Nanobody substitutions against a SAP domain-containing protein

The target is a SAP domain-containing protein from Flavobacteriaceae.

Target sequence, possibly a single domain: MNKVYKYQTDFDQIKNICNCPQSEYFEYSEKESFRFVFSDNAHPNNFLPPAKINPKRFLSKSELERCEALGLSMYGKKSGAIDKFNDLIATFKNFKKVIGTHIAIGIIEKEDGHITDEDEITHFDMYEFKDIDLSKKFNIIEEL

Starting nanobody, numbered sequentially: EVQLVESGGGLVQAGGSLRLSCVASGINISRNKMAWYRQPPGNERDWVATIGSSLALYADSVKGRFTVSRDNAKNTLYLQMNSLEPEDTATYYCWDNDHQIWGQGTLVTVSS

Here is the predicted structure of the unmutated complex.
Amino acid sequence: MNKVYKYQTDFDQIKNICNCPQSEYFEYSEKESFRFVFSDNAHPNNFLPPAKINPKRFLSKSELERCEALGLSMYGKKSGAIDKFNDLIATFKNFKKVIGTHIAIGIIEKEDGHITDEDEITHFDMYEFKDIDLSKKFNIIEEL
Amino acid sequence: EVQLVESGGGLVQAGGSLRLSCVASGINISRNKMAWYRQPPGNERDWVATIGSSLALYADSVKGRFTVSRDNAKNTLYLQMNSLEPEDTATYYCWDNDHQIWGQGTLVTVSS
């Protein structure tokens, strides 16, 4: 693969596991995607992975956890995103301040980055390539 | 010069239909991620529809009534608007995400 990830420098520091990000990624051409965002379009966290938002939180985590925290959480279906949001706020009411206040929808393309396969609630991780700006590809559709 | 030029707006009765056109010049839009946005009077610009190479996405307020499509031979993006409602009154803008350019807008007024 000749593509360089947006956070390649961070991935290069994860030396003891093979193929960070994951060696297997889900092949796709275009994919409808949903993500939690804040209503302010300029909000810096809308398209930052957890390890970039709060790097100190991940210093003591395993290399696998640090690798996964460099991905953007997304959902293949709106219903999956809503189900996850409801689970999170049922556990911690202030989680809305951390994850977002709205759902945005977009189309991601294979040229934007690599993704993992979806889980049972359609969650997947997106690993952006360098020079990609996903904020321009998503539109807010619903307040949570 | 790269331009997107919208046309097809006008006055239509509620329940009616219109087809908007967005003609691109200076660029080929055949594989571009394109979108329609609309700005109701006195309000912010709202997302309406997005078309990629194989997928189309719609805002909930227009699902089932609006269809976005593309004619590659004419280098033109379309928005077919059916079952129009007064709430659809807005200036409609064409957006090319790949080139990050807007069209000038075309006004749609839906009378009750």

All structures and outcomes here are computed predictions, with no experimental measurement behind them.

Round 1 makes G52S and L55N in the binder's CDR2. G52 grazes target E30 and I107, while L55 lies against E30, K31, E32 and I107 and hydrogen-bonds to E30 through its backbone. The result is a large predicted loss, with no reliable pose. Asparagine probably covers this strand surface less well than leucine, and serine may crowd it.

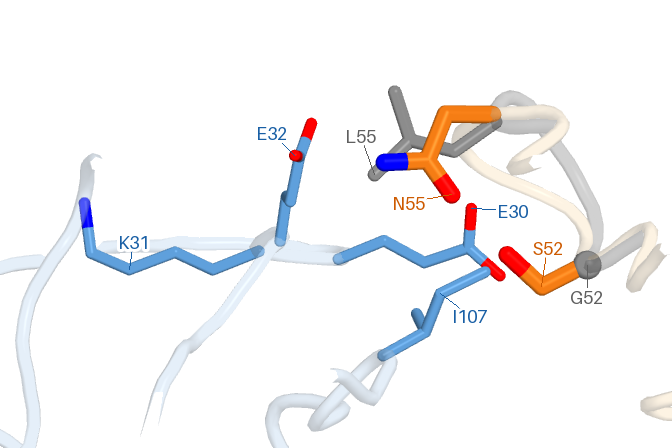
G52S and L55N on the earlier pose, with old side chains gray, new ones orange and target E30, K31, E32 and I107 blue. These views use one predicted model apiece and draw its polar contacts as dashes; the text follows the consensus of the predictions, so the two can differ.

Round 2 pairs G52M with S54A. Binder S54 hydrogen-bonds to target E30 through both backbone and hydroxyl. Predicted affinity is far lower than the reference's. No dependable contacts emerge, but methionine may not fit where glycine sits, and alanine lacks the hydroxyl.

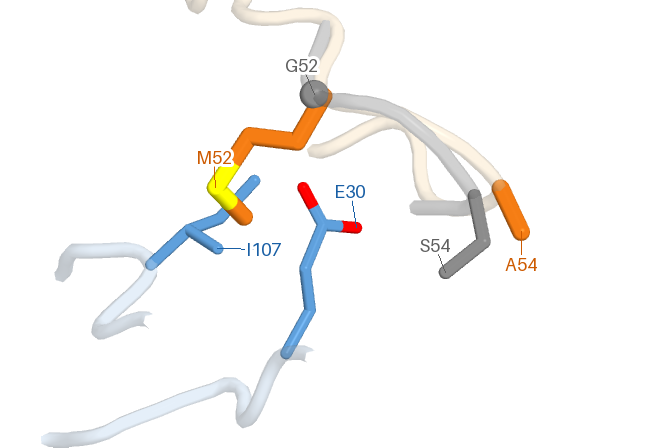
G52M and S54A overlaid near target E30 and I107.

Round 3 tries G52A with S54A, again beside target E30. By the model, this variant is much less likely to bind. Even a methyl group may disturb position 52, whether through space or backbone geometry, although the missing serine hydroxyl confounds that reading.

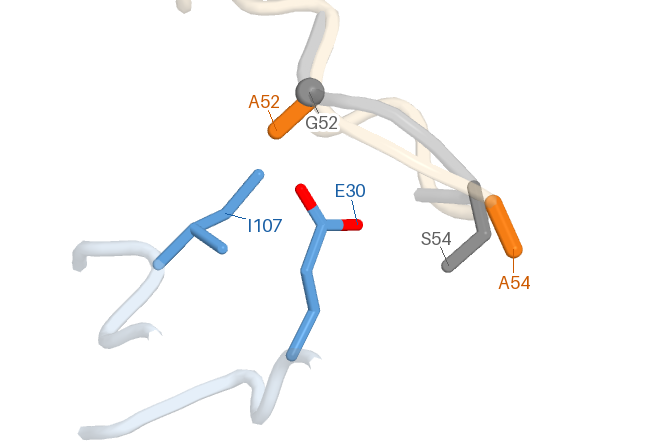
G52A and S54A overlaid near target E30 and I107.

Round 4 combines G52E with L57V. The binder's L57, also in CDR2, rests on target E32, I105, G106 and I107. A large predicted loss follows, without a convincing complex. Glutamate could be repelled by target E30, and valine may fall short of the isoleucines.

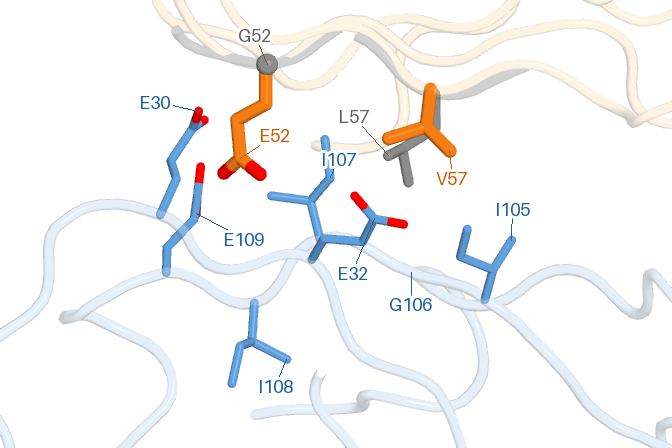
G52E and L57V on the earlier pose, beside target E30, E32, I105 and I107.

Round 5 makes G52E and L57F at the same sites. Modelled affinity is again far lower. Neither a smaller nor a larger hydrophobe at 57 works alongside G52E, which casts suspicion on the glutamate without isolating it.

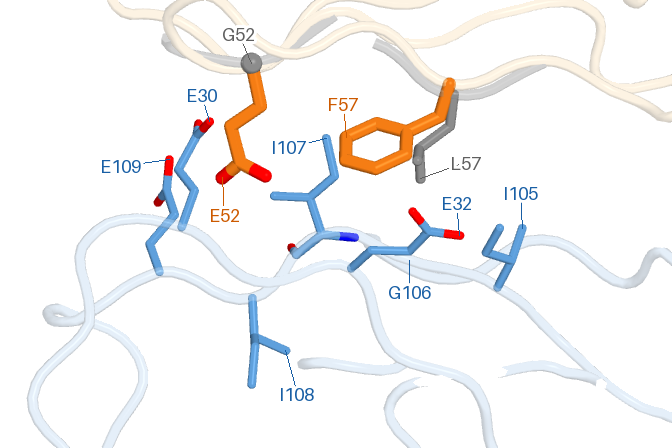
G52E and L57F overlaid beside target E30, E32, I105 and I107.

Round 6 introduces K33L and L55D. In CDR1, K33 leans on target I107 and hydrogen-bonds to its backbone, close to the like charge of target K137; L55 also touches I107. The pair brings a large predicted loss and no trustworthy pose. Aspartate in place of leucine, next to target E30 and E32, is a plausible cause.

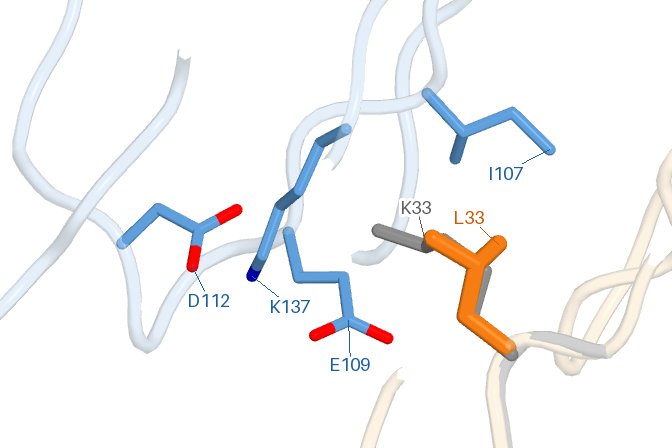
K33L on the earlier pose, near target I107, E109 and K137.

Round 7 takes L55R with N97Y, the latter replacing a CDR3 residue that brushes target K136 and K137. Binding becomes much less likely, by the model. Arginine might complement the nearby glutamates, but leucine's shape may matter more than charge, or the tyrosine may be too bulky.

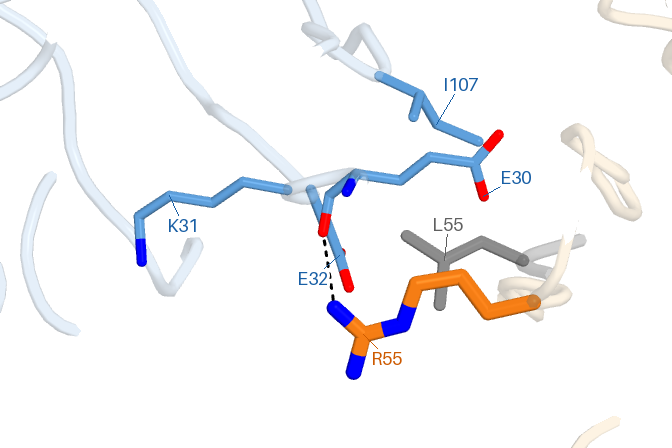
L55R with target E30, K31, E32 and I107.

Round 8 makes S54E and L57G, altering a hydrogen bond partner of target E30 and the leucine over target I105 and I107. Predicted affinity falls sharply, and the pose is uncertain. Presumably glutamate repels E30, glycine leaves the hydrophobic patch bare, or both.

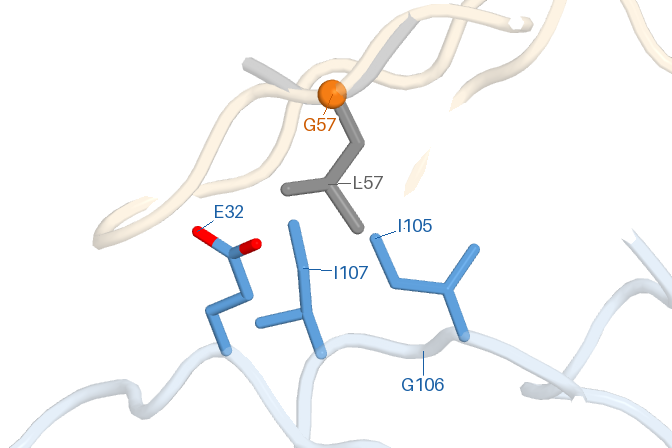
L57G overlaid on target E32, I105, G106 and I107.

Round 9 couples T50F with G52N. Binder T50, in CDR2, makes only glancing contact with target I107 and N139. This is a large predicted loss. There is no reliable complex to inspect, but both substitutions add bulk where room may be scarce.

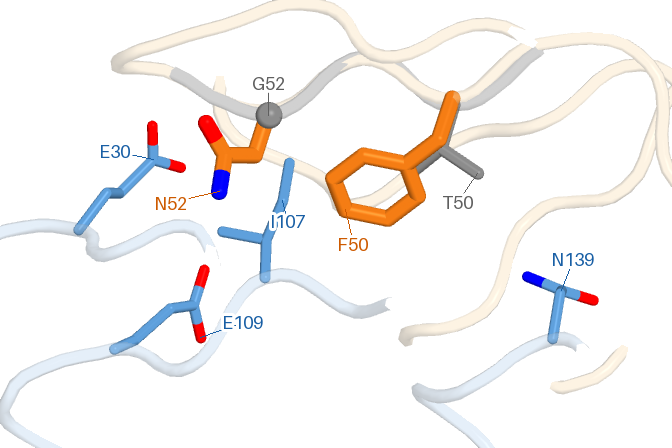
T50F and G52N on the earlier pose, near target E30, I107 and N139.

Round 10 tests L57Y, over the target's isoleucines, and N97V, beside its K136 and K137. Computed affinity is far lower, so the starting design remains the reference. Tyrosine may fit the leucine's site poorly, and valine has no amide for hydrogen bonding.

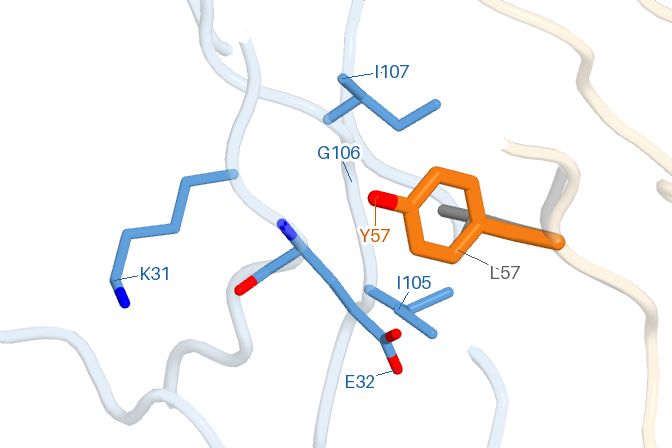
L57Y overlaid near target E32, I105 and I107.

Round 11 makes S53K and H99N. In CDR2, S53 hydrogen-bonds to target E30 through backbone and hydroxyl; H99, in CDR3, has no lasting target contact. The outcome is a predicted gain, and both substitutions enter the reference. K53 keeps the backbone bond and lies along E30, N99 has no steady partner, and binder N97 gains a hydrogen bond to the backbone of target K136. Lysine plausibly suits this acidic neighborhood, though H99N could contribute by shifting CDR3.

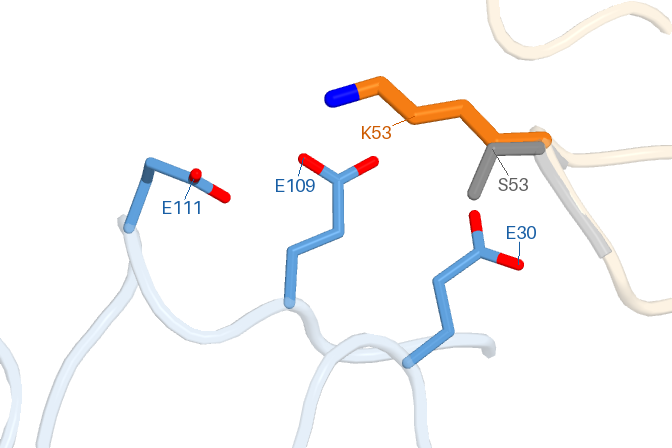
S53K with target E30, E109 and E111.

Round 12 applies K53V and L55Y, both at residues that touch target E30 and bond to it through their backbones. Against the new reference, the model makes binding much less likely and finds no convincing pose. Losing the positive charge may hurt, as may fitting an aromatic ring into the leucine's place.

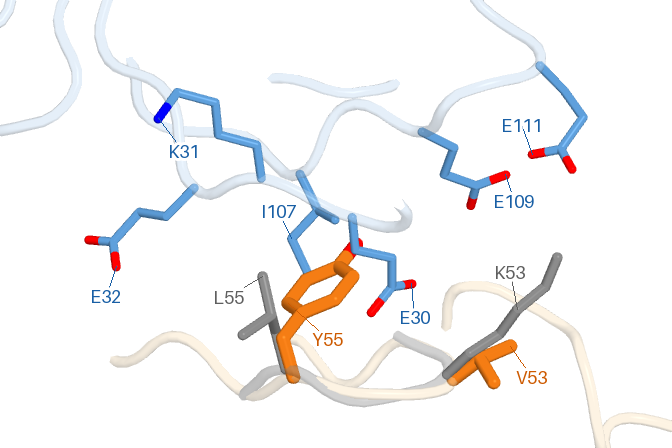
K53V and L55Y on the earlier pose, near target E30, E32, I107 and E109.

Round 13 tries T50Y and G52S, at binder positions that skim target I107. The predicted loss is large. As in round 9, crowding is a reasonable guess, with no dependable contacts to confirm it.

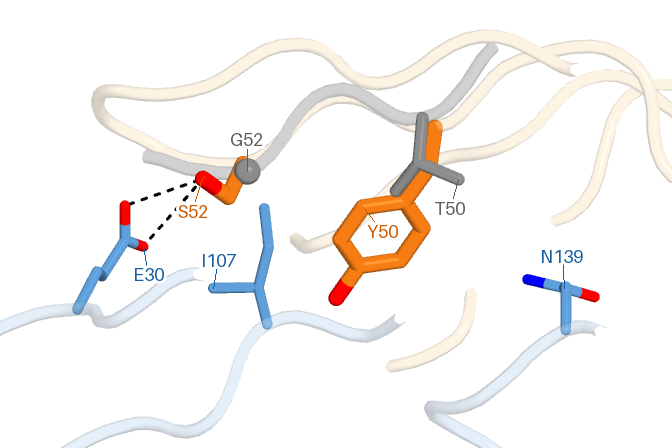
T50Y and G52S with target E30, I107 and N139.

Round 14 makes K33I and S54K. In the reference, K33 holds target I107 and forms a salt bridge with target E109, but still sits near target K137; S54 retains its bonds to E30. Predicted affinity is far higher, and this becomes the reference. I33 gives up the lysine's contacts and rests against K137, while K54 keeps only the backbone bond to E30. Binder T50 and N97 gain hydrogen bonds to target N139, and the D98 backbone bonds to target K136. Meanwhile binder Y37, L57 and Q100 lose packing against N139, G106 and K136, respectively. Removing a positive charge near K137 and adding one near E30 could both help, but their shares cannot be separated.

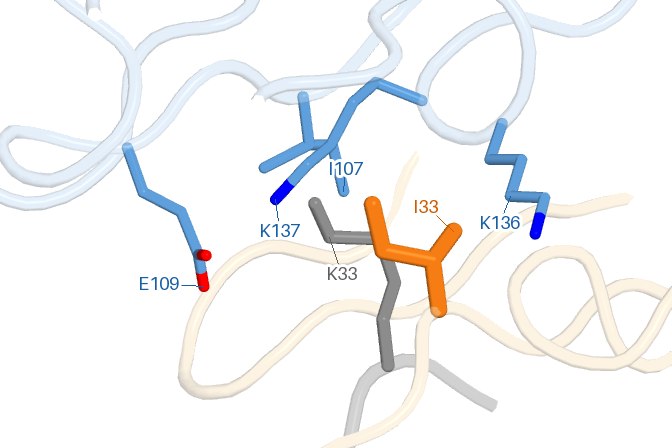
K33I with target I107, E109, K136 and K137.

Round 15 combines N28T and D98T. N28, in CDR1, has no persistent target contact, and D98, in CDR3, makes that backbone bond to K136. By the model, the variant is more likely to bind, and both substitutions are kept. T28 has no steady partner, and T98 loses the bond, only grazing K136. Elsewhere, binder Y37 regains its packing on target N139, T50 settles against I107, and N97 hydrogen-bonds to the backbone of target F138. The threonines' own contacts do not explain the gain, so the effect may be indirect.

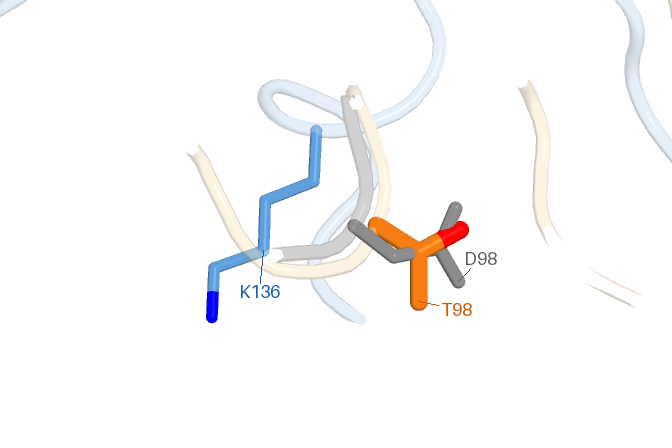
D98T with target K136.

Round 16 makes I51L and G52E in CDR2, where both old residues lightly touch target I107 and G52 also approaches E30. Predicted affinity drops steeply, no reliable pose remains, and the reference stands. Crowding and repulsion at 52 would fit the earlier rounds, though I51L may add to the loss.

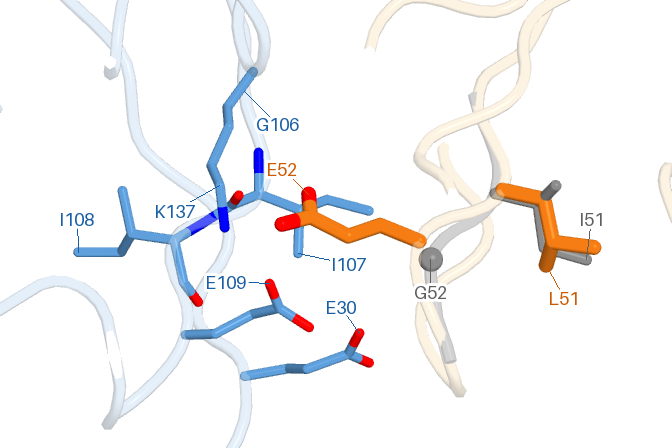
I51L and G52E overlaid near target E30, I107 and E109.

The best design is that of round 15, carrying N28T, K33I, S53K, S54K, D98T and H99N. It is a large predicted gain over the start, with a confidently modelled interface.

Final sequence: EVQLVESGGGLVQAGGSLRLSCVASGITISRNIMAWYRQPPGNERDWVATIGKKLALYADSVKGRFTVSRDNAKNTLYLQMNSLEPEDTATYYCWDNTNQIWGQGTLVTVSS

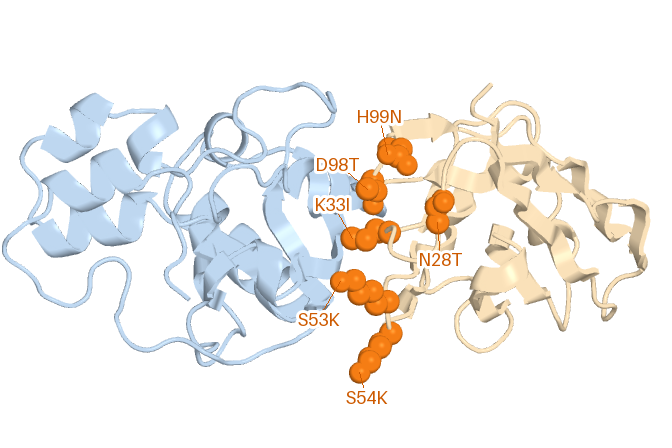
The whole final complex, with the target pale blue, the binder pale orange and side chains changed from the start as orange spheres.

The predictions favor a binder whose CDR2 backbone, at 53 to 55, hydrogen-bonds to target E30, with lysines at 53 and 54 near this acidic surface; in the final model, K53 forms a salt bridge with target E109. They favor leucines at 55 and 57 over target I107 and its neighbors, and isoleucine at 33 against target K137. Binder Y37, T50 and N97 supply hydrogen bonds to target N139, with N97 also reaching the target backbone at K136 and F138, and Q100 resting on K136. In the framework, W47 covers target I105, N139 and I141, and D60 pairs with target K78, though neither is varied here.

The predictions also favor keeping glycine at 52. Every variant that replaces G52, L55, L57 or N97, puts an aromatic ring at 50, or adds an acid to CDR2 shows a large predicted loss. Because the substitutions all come in pairs, these are patterns to avoid rather than established effects of single residues.